# Designing an antibody against an Ldh family oxidoreductase

The target is an Ldh family oxidoreductase, possibly just one domain: MALESFKAQISLLLEEMVNQPEDQHEIQEQLREKLREMRAMGLPLPADLVELEKRLDDDFYAAGT

The starting antibody Fv, numbered sequentially along each chain: VH: DVQLVESGGGLVQPGGSRKLSCAASGFTIGRTIMHWVRQAPEKGLEWVAYIIPGIDFGYYADTVKGRFTISRDNPKNTLFLQMTSLRSEDTAMYYCARDLQSRGRRQQALDVWGAGTTVTVSS VL: DIQLTQSPASLAVSLGQRVTISCRASESVYYDGTNFMQWYQQKPGQPPKLLIYAASNLQSGVPARFSGSGSGTDFSLNIHPVEEDDIAMYFCQQGLILPYTFGGGTKLEIK

Predicted complex (target, then binder):
């Protein structure tokens, strides 16, 4: 329930981010918040979602050029 | 006209490597969620991976995680699947597919598929 | 992982008849107002072709004799009237929970 629900919400936010690029910053913040909620609840963050966290942070700095 | 054309398949030995390509036309892959799906003879369809554009985040099925890498070359409008440590169970027709995207909607469906390219893993 | 069970595995019908293909999900694919269930047609030697998305929406270019219904865990693809061009495999697919999964397929023949 909890882990699968979070993974479903993350997947949907990723699709929404692509479909609504004008809201990208807001949706990226929602993604970061969702990952923080998973950690705060003691849910294990699979390696895939740890990579997502990295990509969200790197996107703001690496894509600028 | 939207079109996807896969290439790079063929016969490979177990433990070998293969890089598949998917050339897109009629839309920009750099703004589109793209997928790889495979179909083995006499088996069903199996989702393999997708890539989220922008952040270029790839997600993989457990069966290929750590062995396959999805990537793209936006100037060439081309999607890739780098396969390593290939096993006999990786033998399949490999399709690239476009995620159906529409503003304000969440569907996660595959609206355009290529014709596929076959990878055969055999000793 | 969500398992999708299709029934029947195969069927043969006469031209002009109605066909109903079932797909049952091991967990609900409904979230926030959307059922994340798709239907595809695959003819021999061809890739899958999207017919229905989000349970009941007809993809552009797909004939109106195809329709989809259902919610939660139980979904159906309906074809009426069946035409010779409909000889194919039909697959359901859920798009809510990664990894996305497909049903085992239903083979449609014309007798």
């Amino acid at each position: 329930m909890a882990l699968e629900s979070f993974k479903a919400q993350i997947s949907l936010l990723l699709e929404e981010m692509v479909n609504q690029p004008e809201d990208q910053h807001e949706i990226q913040e929602q993604l970061r918040e969702k990952l923080r909620e998973m950690r705060a609840m003691g849910l294990p963050l699979p390696a895939d979602l740890v990579e997502l966290e990295k990509r969200l942070d790197d996107d703001f700095y690496a894509a600028g050029t | 006209d939207v079109q996807l054309v896969e290439s790079g398949g063929g016969l490979v030995q177990p433990g070998g490597s293969r890089k598949l390509s998917c050339a897109a036309s009629g839309f920009t892959i750099g703004r589109t969620i793209m997928h790889w799906v495979r179909q083995a003879p006499e088996k069903g369809l199996e989702w393999v991976a997708y890539i989220i554009p922008g952040i270029d985040f790839g997600y993989y099925a457990d069966t290929v995680k750590g062995r396959f890498t999805i990537s793209r070359d936006n100037p060439k409008n081309t999607l890739f699947l780098q396969m390593t440590s290939l096993r006999s169970e990786d033998t399949a027709m490999y399709y690239c597919a476009r995620d159906l995207q529409s503003r304000g909607r969440r569907q996660q469906a595959l609206d355009v598929w290529g014709a596929g390219t076959t990878v055969t893993v055999s000793s | 992982d969500i398992q999708l069970t299709q029934s029947p595995a195969s069927l043969a019908v006469s031209l002009g008849q109605r066909v109903t293909i079932s797909c049952r999900a091991s967990e609900s694919v409904y979230y926030d107002g959307t059922n994340f269930m798709q239907w595809y047609q695959q003819k021999p030697g061809q890739p899958p072709k999207l017919l229905i998305y989000a349970a009941s929406n007809l993809q552009s270019g797909v004939p109106a004799r195809f329709s989809g219904s259902g919610s939660g865990t139980d979904f159906s693809l309906n074809i009426h009237p069946v035409e010779e061009d409909d000889i194919a495999m039909y697959f359901c697919q859920q798009g809510l929970i990664l990894p996305y999964t497909f049903g085992g397929g239903t083979k449609l023949e014309i007798k």

All structures, and all verdicts on whether a mutation helps binding, are computed rather than measured.

## CDR-H3 and the target's Glu15

What does heavy-chain Q108N do? Predicted binding is reduced. Gln108 hydrogen-bonds to the target's Ser11 and rests against Glu15. Asparagine has the same amide on a shorter arm and may fall short, though the variant has no reliable modelled pose to confirm this.

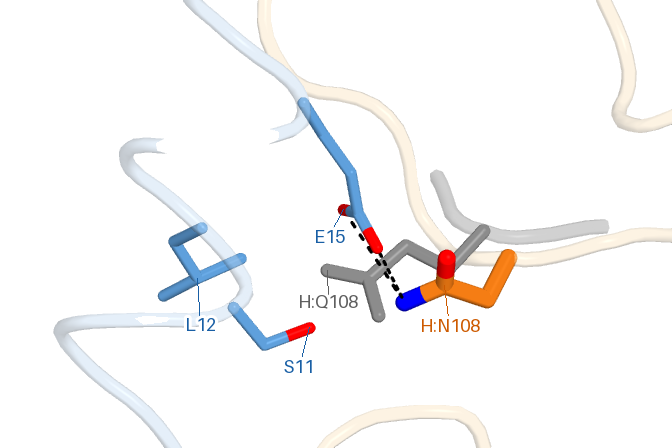
Heavy-chain Q108N by the target's Ser11, Leu12 and Glu15, with the old side chain gray, the new one orange and the target blue. These views use one predicted model apiece and draw its polar contacts as dashes; some don't hold up in repeat predictions, and the text doesn't count them.

What about heavy-chain D56N + Q108N? Computed binding drops sharply, again without a trustworthy pose. Asp56, in CDR-H2, only grazes the target's Arg55, but the steeper fall suggests its negative charge may be useful there.

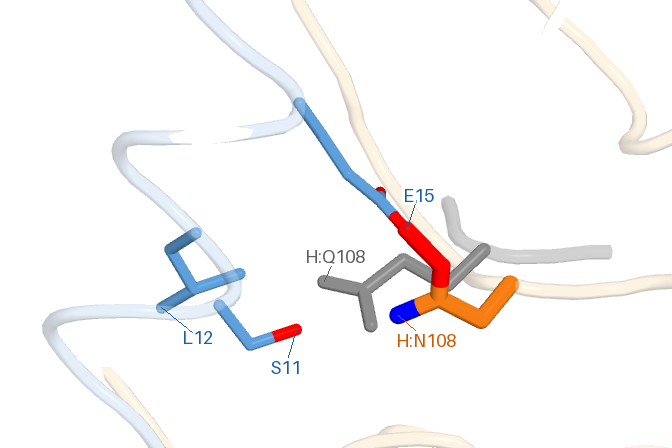
Heavy-chain Q108N with the target's Ser11, Leu12 and Glu15.

How does heavy-chain D99H + S102K fare? Predicted binding is improved, making this the best design so far. Asp99 puts a negative charge near the target's Glu15, whereas histidine lies against that glutamate and hydrogen-bonds to it. Lys102 only brushes Asn19, where serine had a backbone hydrogen bond, and new bonds appear to the target's Arg55 and Val18. Relieving the repulsion is the likeliest explanation, though neither mutation is tested alone.

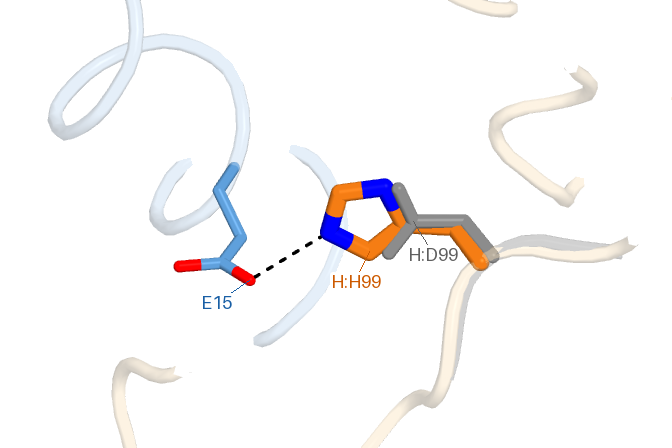
Heavy-chain D99H beside the target's Glu15.

What follows from heavy-chain R103Y with light-chain E27Y + L96V? Computed binding goes down. Tyr103 still hydrogen-bonds to the target's Glu22 but gives up arginine's salt bridge. The smaller Val96 hardly reaches Ala8, and heavy-chain Gln107 loses a hydrogen bond to Glu15. These losses may outweigh removing Glu27's repulsion with the target's Glu4.

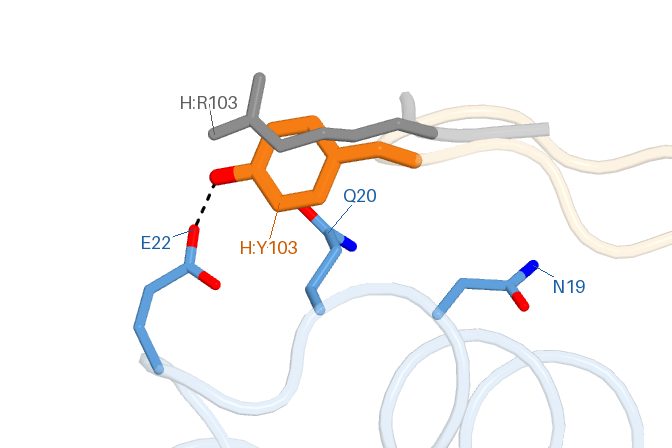
Heavy-chain R103Y near the target's Asn19, Gln20 and Glu22.

## CDR-H2 and the target's Leu14

Next, what does heavy-chain F57I + Q107Y give? It is a much poorer predicted binder, with no dependable pose. Phe57 spreads its ring across the target's Leu14, Asp48, Glu51 and Leu52, while Gln107 hydrogen-bonds to Glu15. Isoleucine may cover too little surface, or tyrosine may be too bulky.

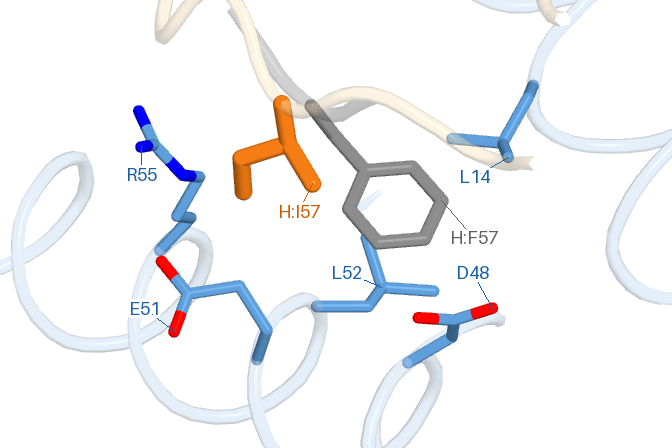
Heavy-chain F57I laid onto the earlier design's pose, with the target's Leu14, Asp48, Glu51, Leu52 and Arg55.

And heavy-chain I52V alone? Predicted binding is improved, and this becomes the best design so far. Both side chains sit against the target's Leu14, so the contacts don't explain the gain. Valine, one carbon smaller, may simply fit more comfortably.

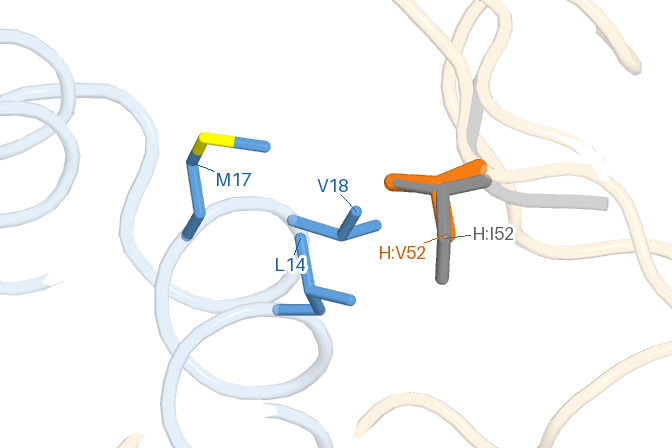
Heavy-chain I52V with the target's Leu14, Met17 and Val18.

## The loops around the target's Ser11 and Leu12

What happens with heavy-chain R31G + Q108N and light-chain D32E? Predicted binding is reduced. Heavy-chain position 31 stays marginal to the target's Val18, and light-chain position 32 has no lasting contact either way. Asn108 keeps a backbone bond to Glu15 but loses glutamine's hydrogen bonds to Ser11 and its packing against Leu12 and Glu15, making it the main suspect.

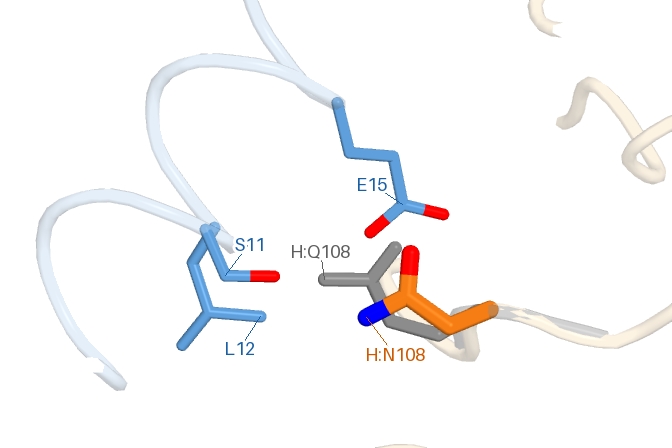
Heavy-chain Q108N alongside the target's Ser11, Leu12 and Glu15.

Does heavy-chain T32F with light-chain E27N + F36Y matter? Predicted binding is essentially unchanged, so the step is not kept. Tyr36 covers the target's Leu12 as phenylalanine does, while Phe32 and Asn27 make no stable contact. Losing Glu27's repulsion may be offset by lost hydrogen bonds to the target's backbone at Ser11 and Val18.

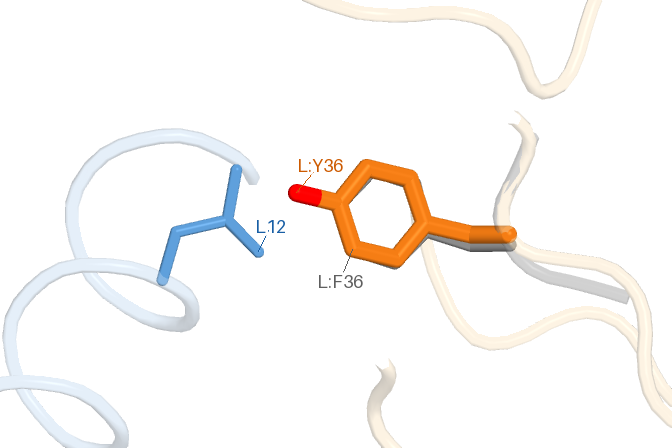
Light-chain F36Y next to the target's Leu12.

## CDR-H2, from the target's Met17 to Asp48

How does heavy-chain I55V + F57Q + Q107S turn out? Computed binding goes down a long way. Val55 shifts from the target's Met17 to Leu52 and Arg55. Gln57 hydrogen-bonds to Asp48's backbone but abandons Leu14 and Leu52, plausibly a poor trade for a hydrophobic ring. Ser107 retains only a backbone bond to Glu15, and heavy-chain Lys65 loses its salt bridge to Asp48.

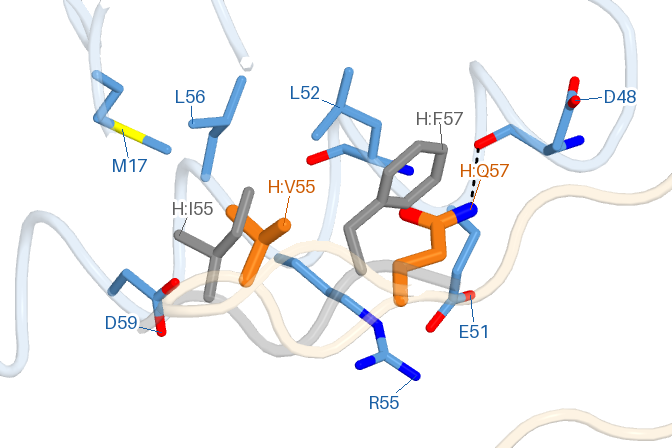
Heavy-chain F57Q and I55V with the target's Met17, Asp48, Glu51, Leu52, Arg55, Leu56 and Asp59.

What comes of heavy-chain Y59K + R106L with light-chain Y100G? This is a poorer predicted binder. Lys59 forms a salt bridge with the target's Asp48, but heavy-chain Lys65 loses its own, so the bridge merely changes hands. Leu106 gains packing on Leu12, Glu15 and Glu16, though it removes a positive charge beside those glutamates. Gly100 gives up a faint touch on Ser11 and may loosen CDR-L3.

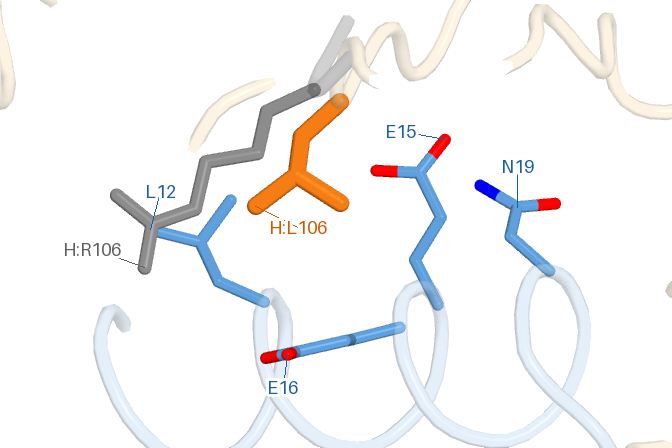
Heavy-chain R106L by the target's Leu12, Glu15, Glu16 and Asn19.

Where does heavy-chain Y50L + G54M + Y59M land? Computed binding stays about level, and the mutations are set aside. Met54 reaches the target's Met17, Pro21 and Gln24, where glycine makes no regular contact. Leu50 loses tyrosine's light contact with Ser11 and Leu14, and Met59 only skims Asp48, so gains and losses may cancel.

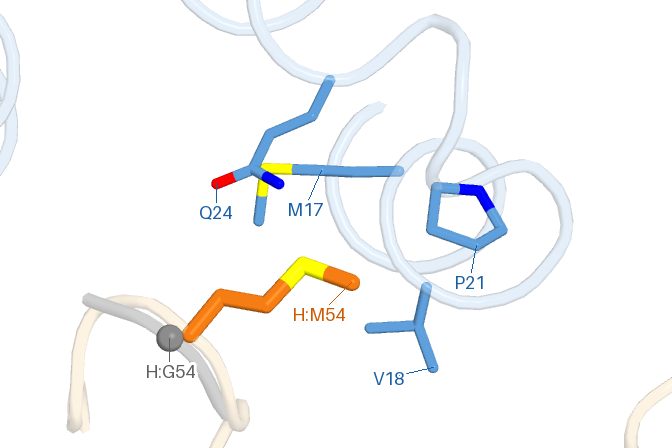
Heavy-chain G54M with the target's Met17, Val18, Pro21 and Gln24.

What is the effect of heavy-chain F57G with light-chain Y31K? Predicted binding is greatly reduced, and the pose is uncertain. Glycine removes the ring covering the target's Leu14 and Leu52, while lysine replaces the ring against Gln9 and Leu12 with a flexible, charged chain. Either loss could be responsible.

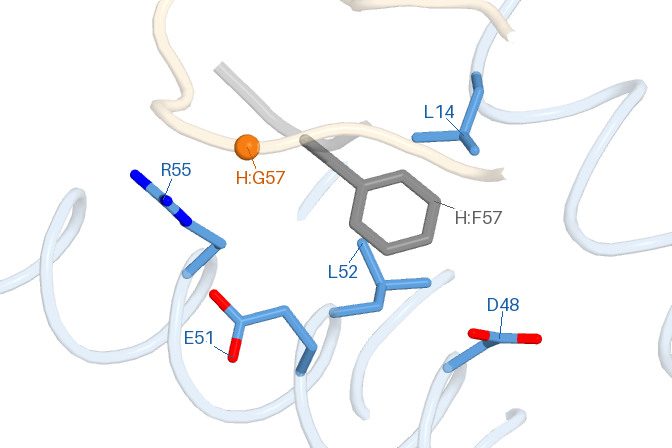
Heavy-chain F57G laid onto the earlier design's pose, with the target's Leu14, Asp48, Glu51, Leu52 and Arg55.

How about heavy-chain Y59D with light-chain F36D? Computed binding falls steeply, with no convincing pose. In the earlier geometry, Asp59 would face the like-charged Asp48 of the target, and Asp36 would put a charge against hydrophobic Leu12. Both look unfavorable.

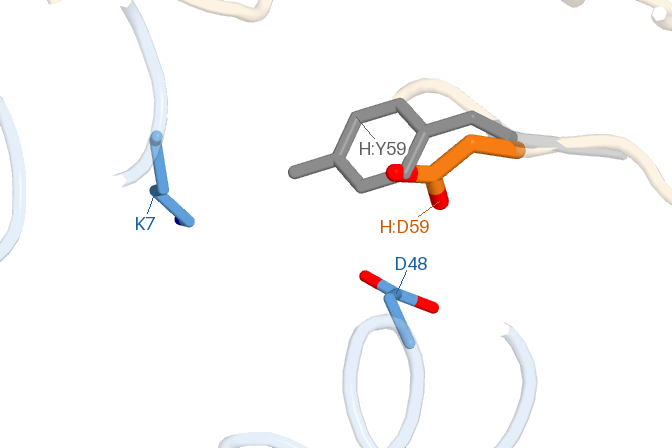
Heavy-chain Y59D laid onto the earlier design's pose, with the target's Lys7 and Asp48.

## CDR-H3 and the neighboring loops

What does heavy-chain Q108N do by itself on the best design so far? Predicted binding is reduced. Asparagine keeps the backbone bond to the target's Glu15 but loses the Ser11 hydrogen bonds and the packing on Leu12 and Glu15. Heavy-chain Lys102 also lets go of Asn19. Light-chain Tyr100 picks up a bond to Ser11, apparently too little to replace glutamine's reach.

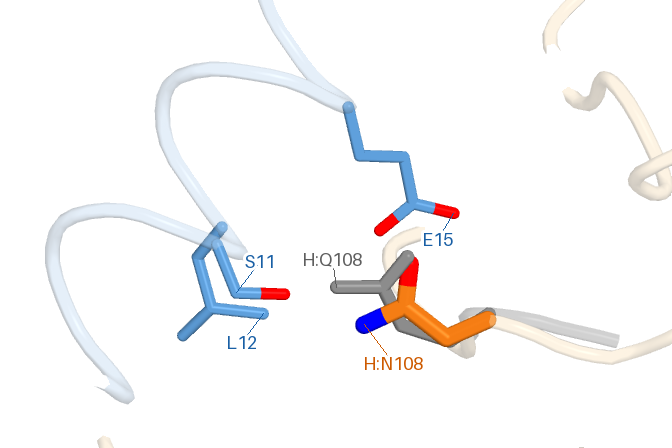
Heavy-chain Q108N near the target's Ser11, Leu12 and Glu15.

Does heavy-chain G54N + K102R move things? Predicted binding is about the same, and neither mutation is carried forward. Asn54 adds packing on the target's Met17 and a hydrogen bond to Gln24, to no evident benefit. Position 102 holds Asn19 through its backbone, which lysine and arginine both supply.

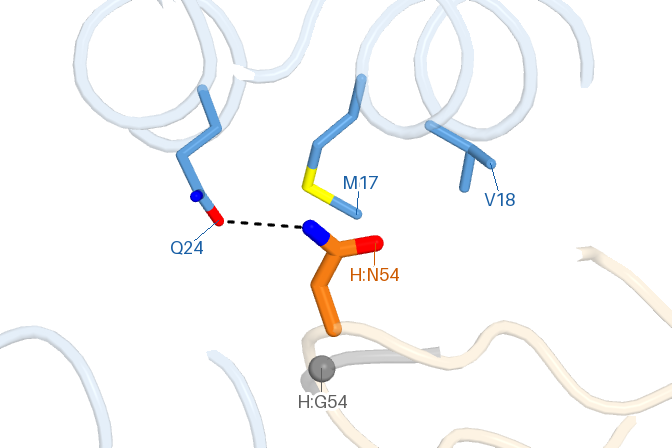
Heavy-chain G54N with the target's Met17, Val18 and Gln24.

What results from heavy-chain G104Y + Q107S with light-chain M37V? Computed binding goes up, giving a new best design so far. Tyr104 lies against the target's Gln20, which glycine scarcely meets. Ser107 this time preserves glutamine's hydrogen bonding to Glu15, and position 37 stays off the target. Heavy-chain Gln101 and Arg105 gain contacts with Asn19, although Gln108 loses its bond to Ser11's backbone. A closer fit around Asn19 and Gln20 may explain the gain, but no mutation is isolated.

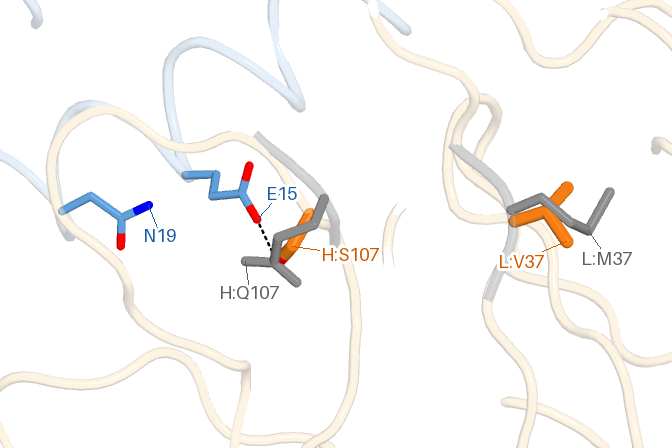
Heavy-chain Q107S and light-chain M37V, with the target's Glu15 and Asn19.

What does light-chain Y31F + F36Y change? Computed binding holds roughly steady, so the pair is not adopted. Both rings still cover the target's Leu12, and Phe31 still meets Gln9. The rings seem to matter more than their hydroxyl groups.

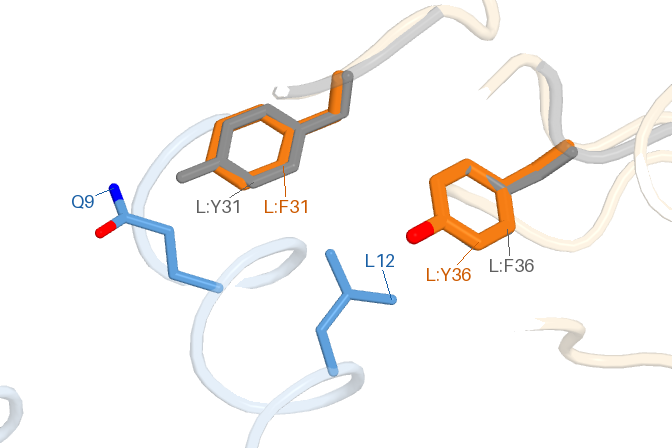
Light-chain Y31F and F36Y with the target's Gln9 and Leu12.

## The complete interface

The best design overall carries heavy-chain I52V + D99H + S102K + G104Y + Q107S and light-chain M37V. It is a far better predicted binder than the start, though its modelled interface is only moderately certain.

Its sequence is: VH: DVQLVESGGGLVQPGGSRKLSCAASGFTIGRTIMHWVRQAPEKGLEWVAYIVPGIDFGYYADTVKGRFTISRDNPKNTLFLQMTSLRSEDTAMYYCARHLQKRYRRSQALDVWGAGTTVTVSS VL: DIQLTQSPASLAVSLGQRVTISCRASESVYYDGTNFVQWYQQKPGQPPKLLIYAASNLQSGVPARFSGSGSGTDFSLNIHPVEEDDIAMYFCQQGLILPYTFGGGTKLEIK

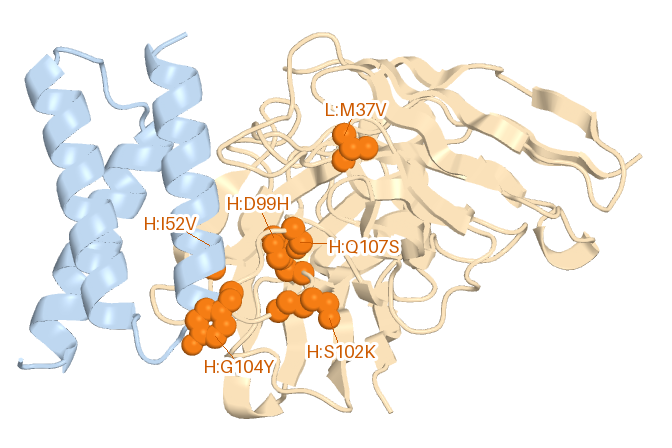
The whole final complex, with the target pale blue, the binder pale orange and side chains that differ from the start as orange spheres.

## What this target wants

Along the target's helix from Ser11 to Asn19, the predictions favor hydrogen-bonding partners. Heavy-chain Gln108 has the clearest support, since asparagine there reduces predicted binding even alone. The favored design meets Glu15 with heavy-chain His99 and Ser107, and Asn19 with CDR-H3 backbone bonds.

The predictions also favor hydrophobic cover: heavy-chain Val52 over isoleucine at Leu14, Phe57 across Leu14 and Leu52, and either phenylalanine or tyrosine at light-chain positions 31 and 36 over Leu12. Every variant replacing Phe57 fares far worse, though always alongside other mutations. At the edges, the favored design pairs heavy-chain Tyr104 with Gln20, Arg103 with Glu22 and Lys65 with Asp48.

The modelling argues against acidic side chains facing the target's Glu15 or Asp48, and against charges replacing the rings on Leu12. Extra contacts from heavy-chain position 54 bring no net predicted gain in the combinations tried.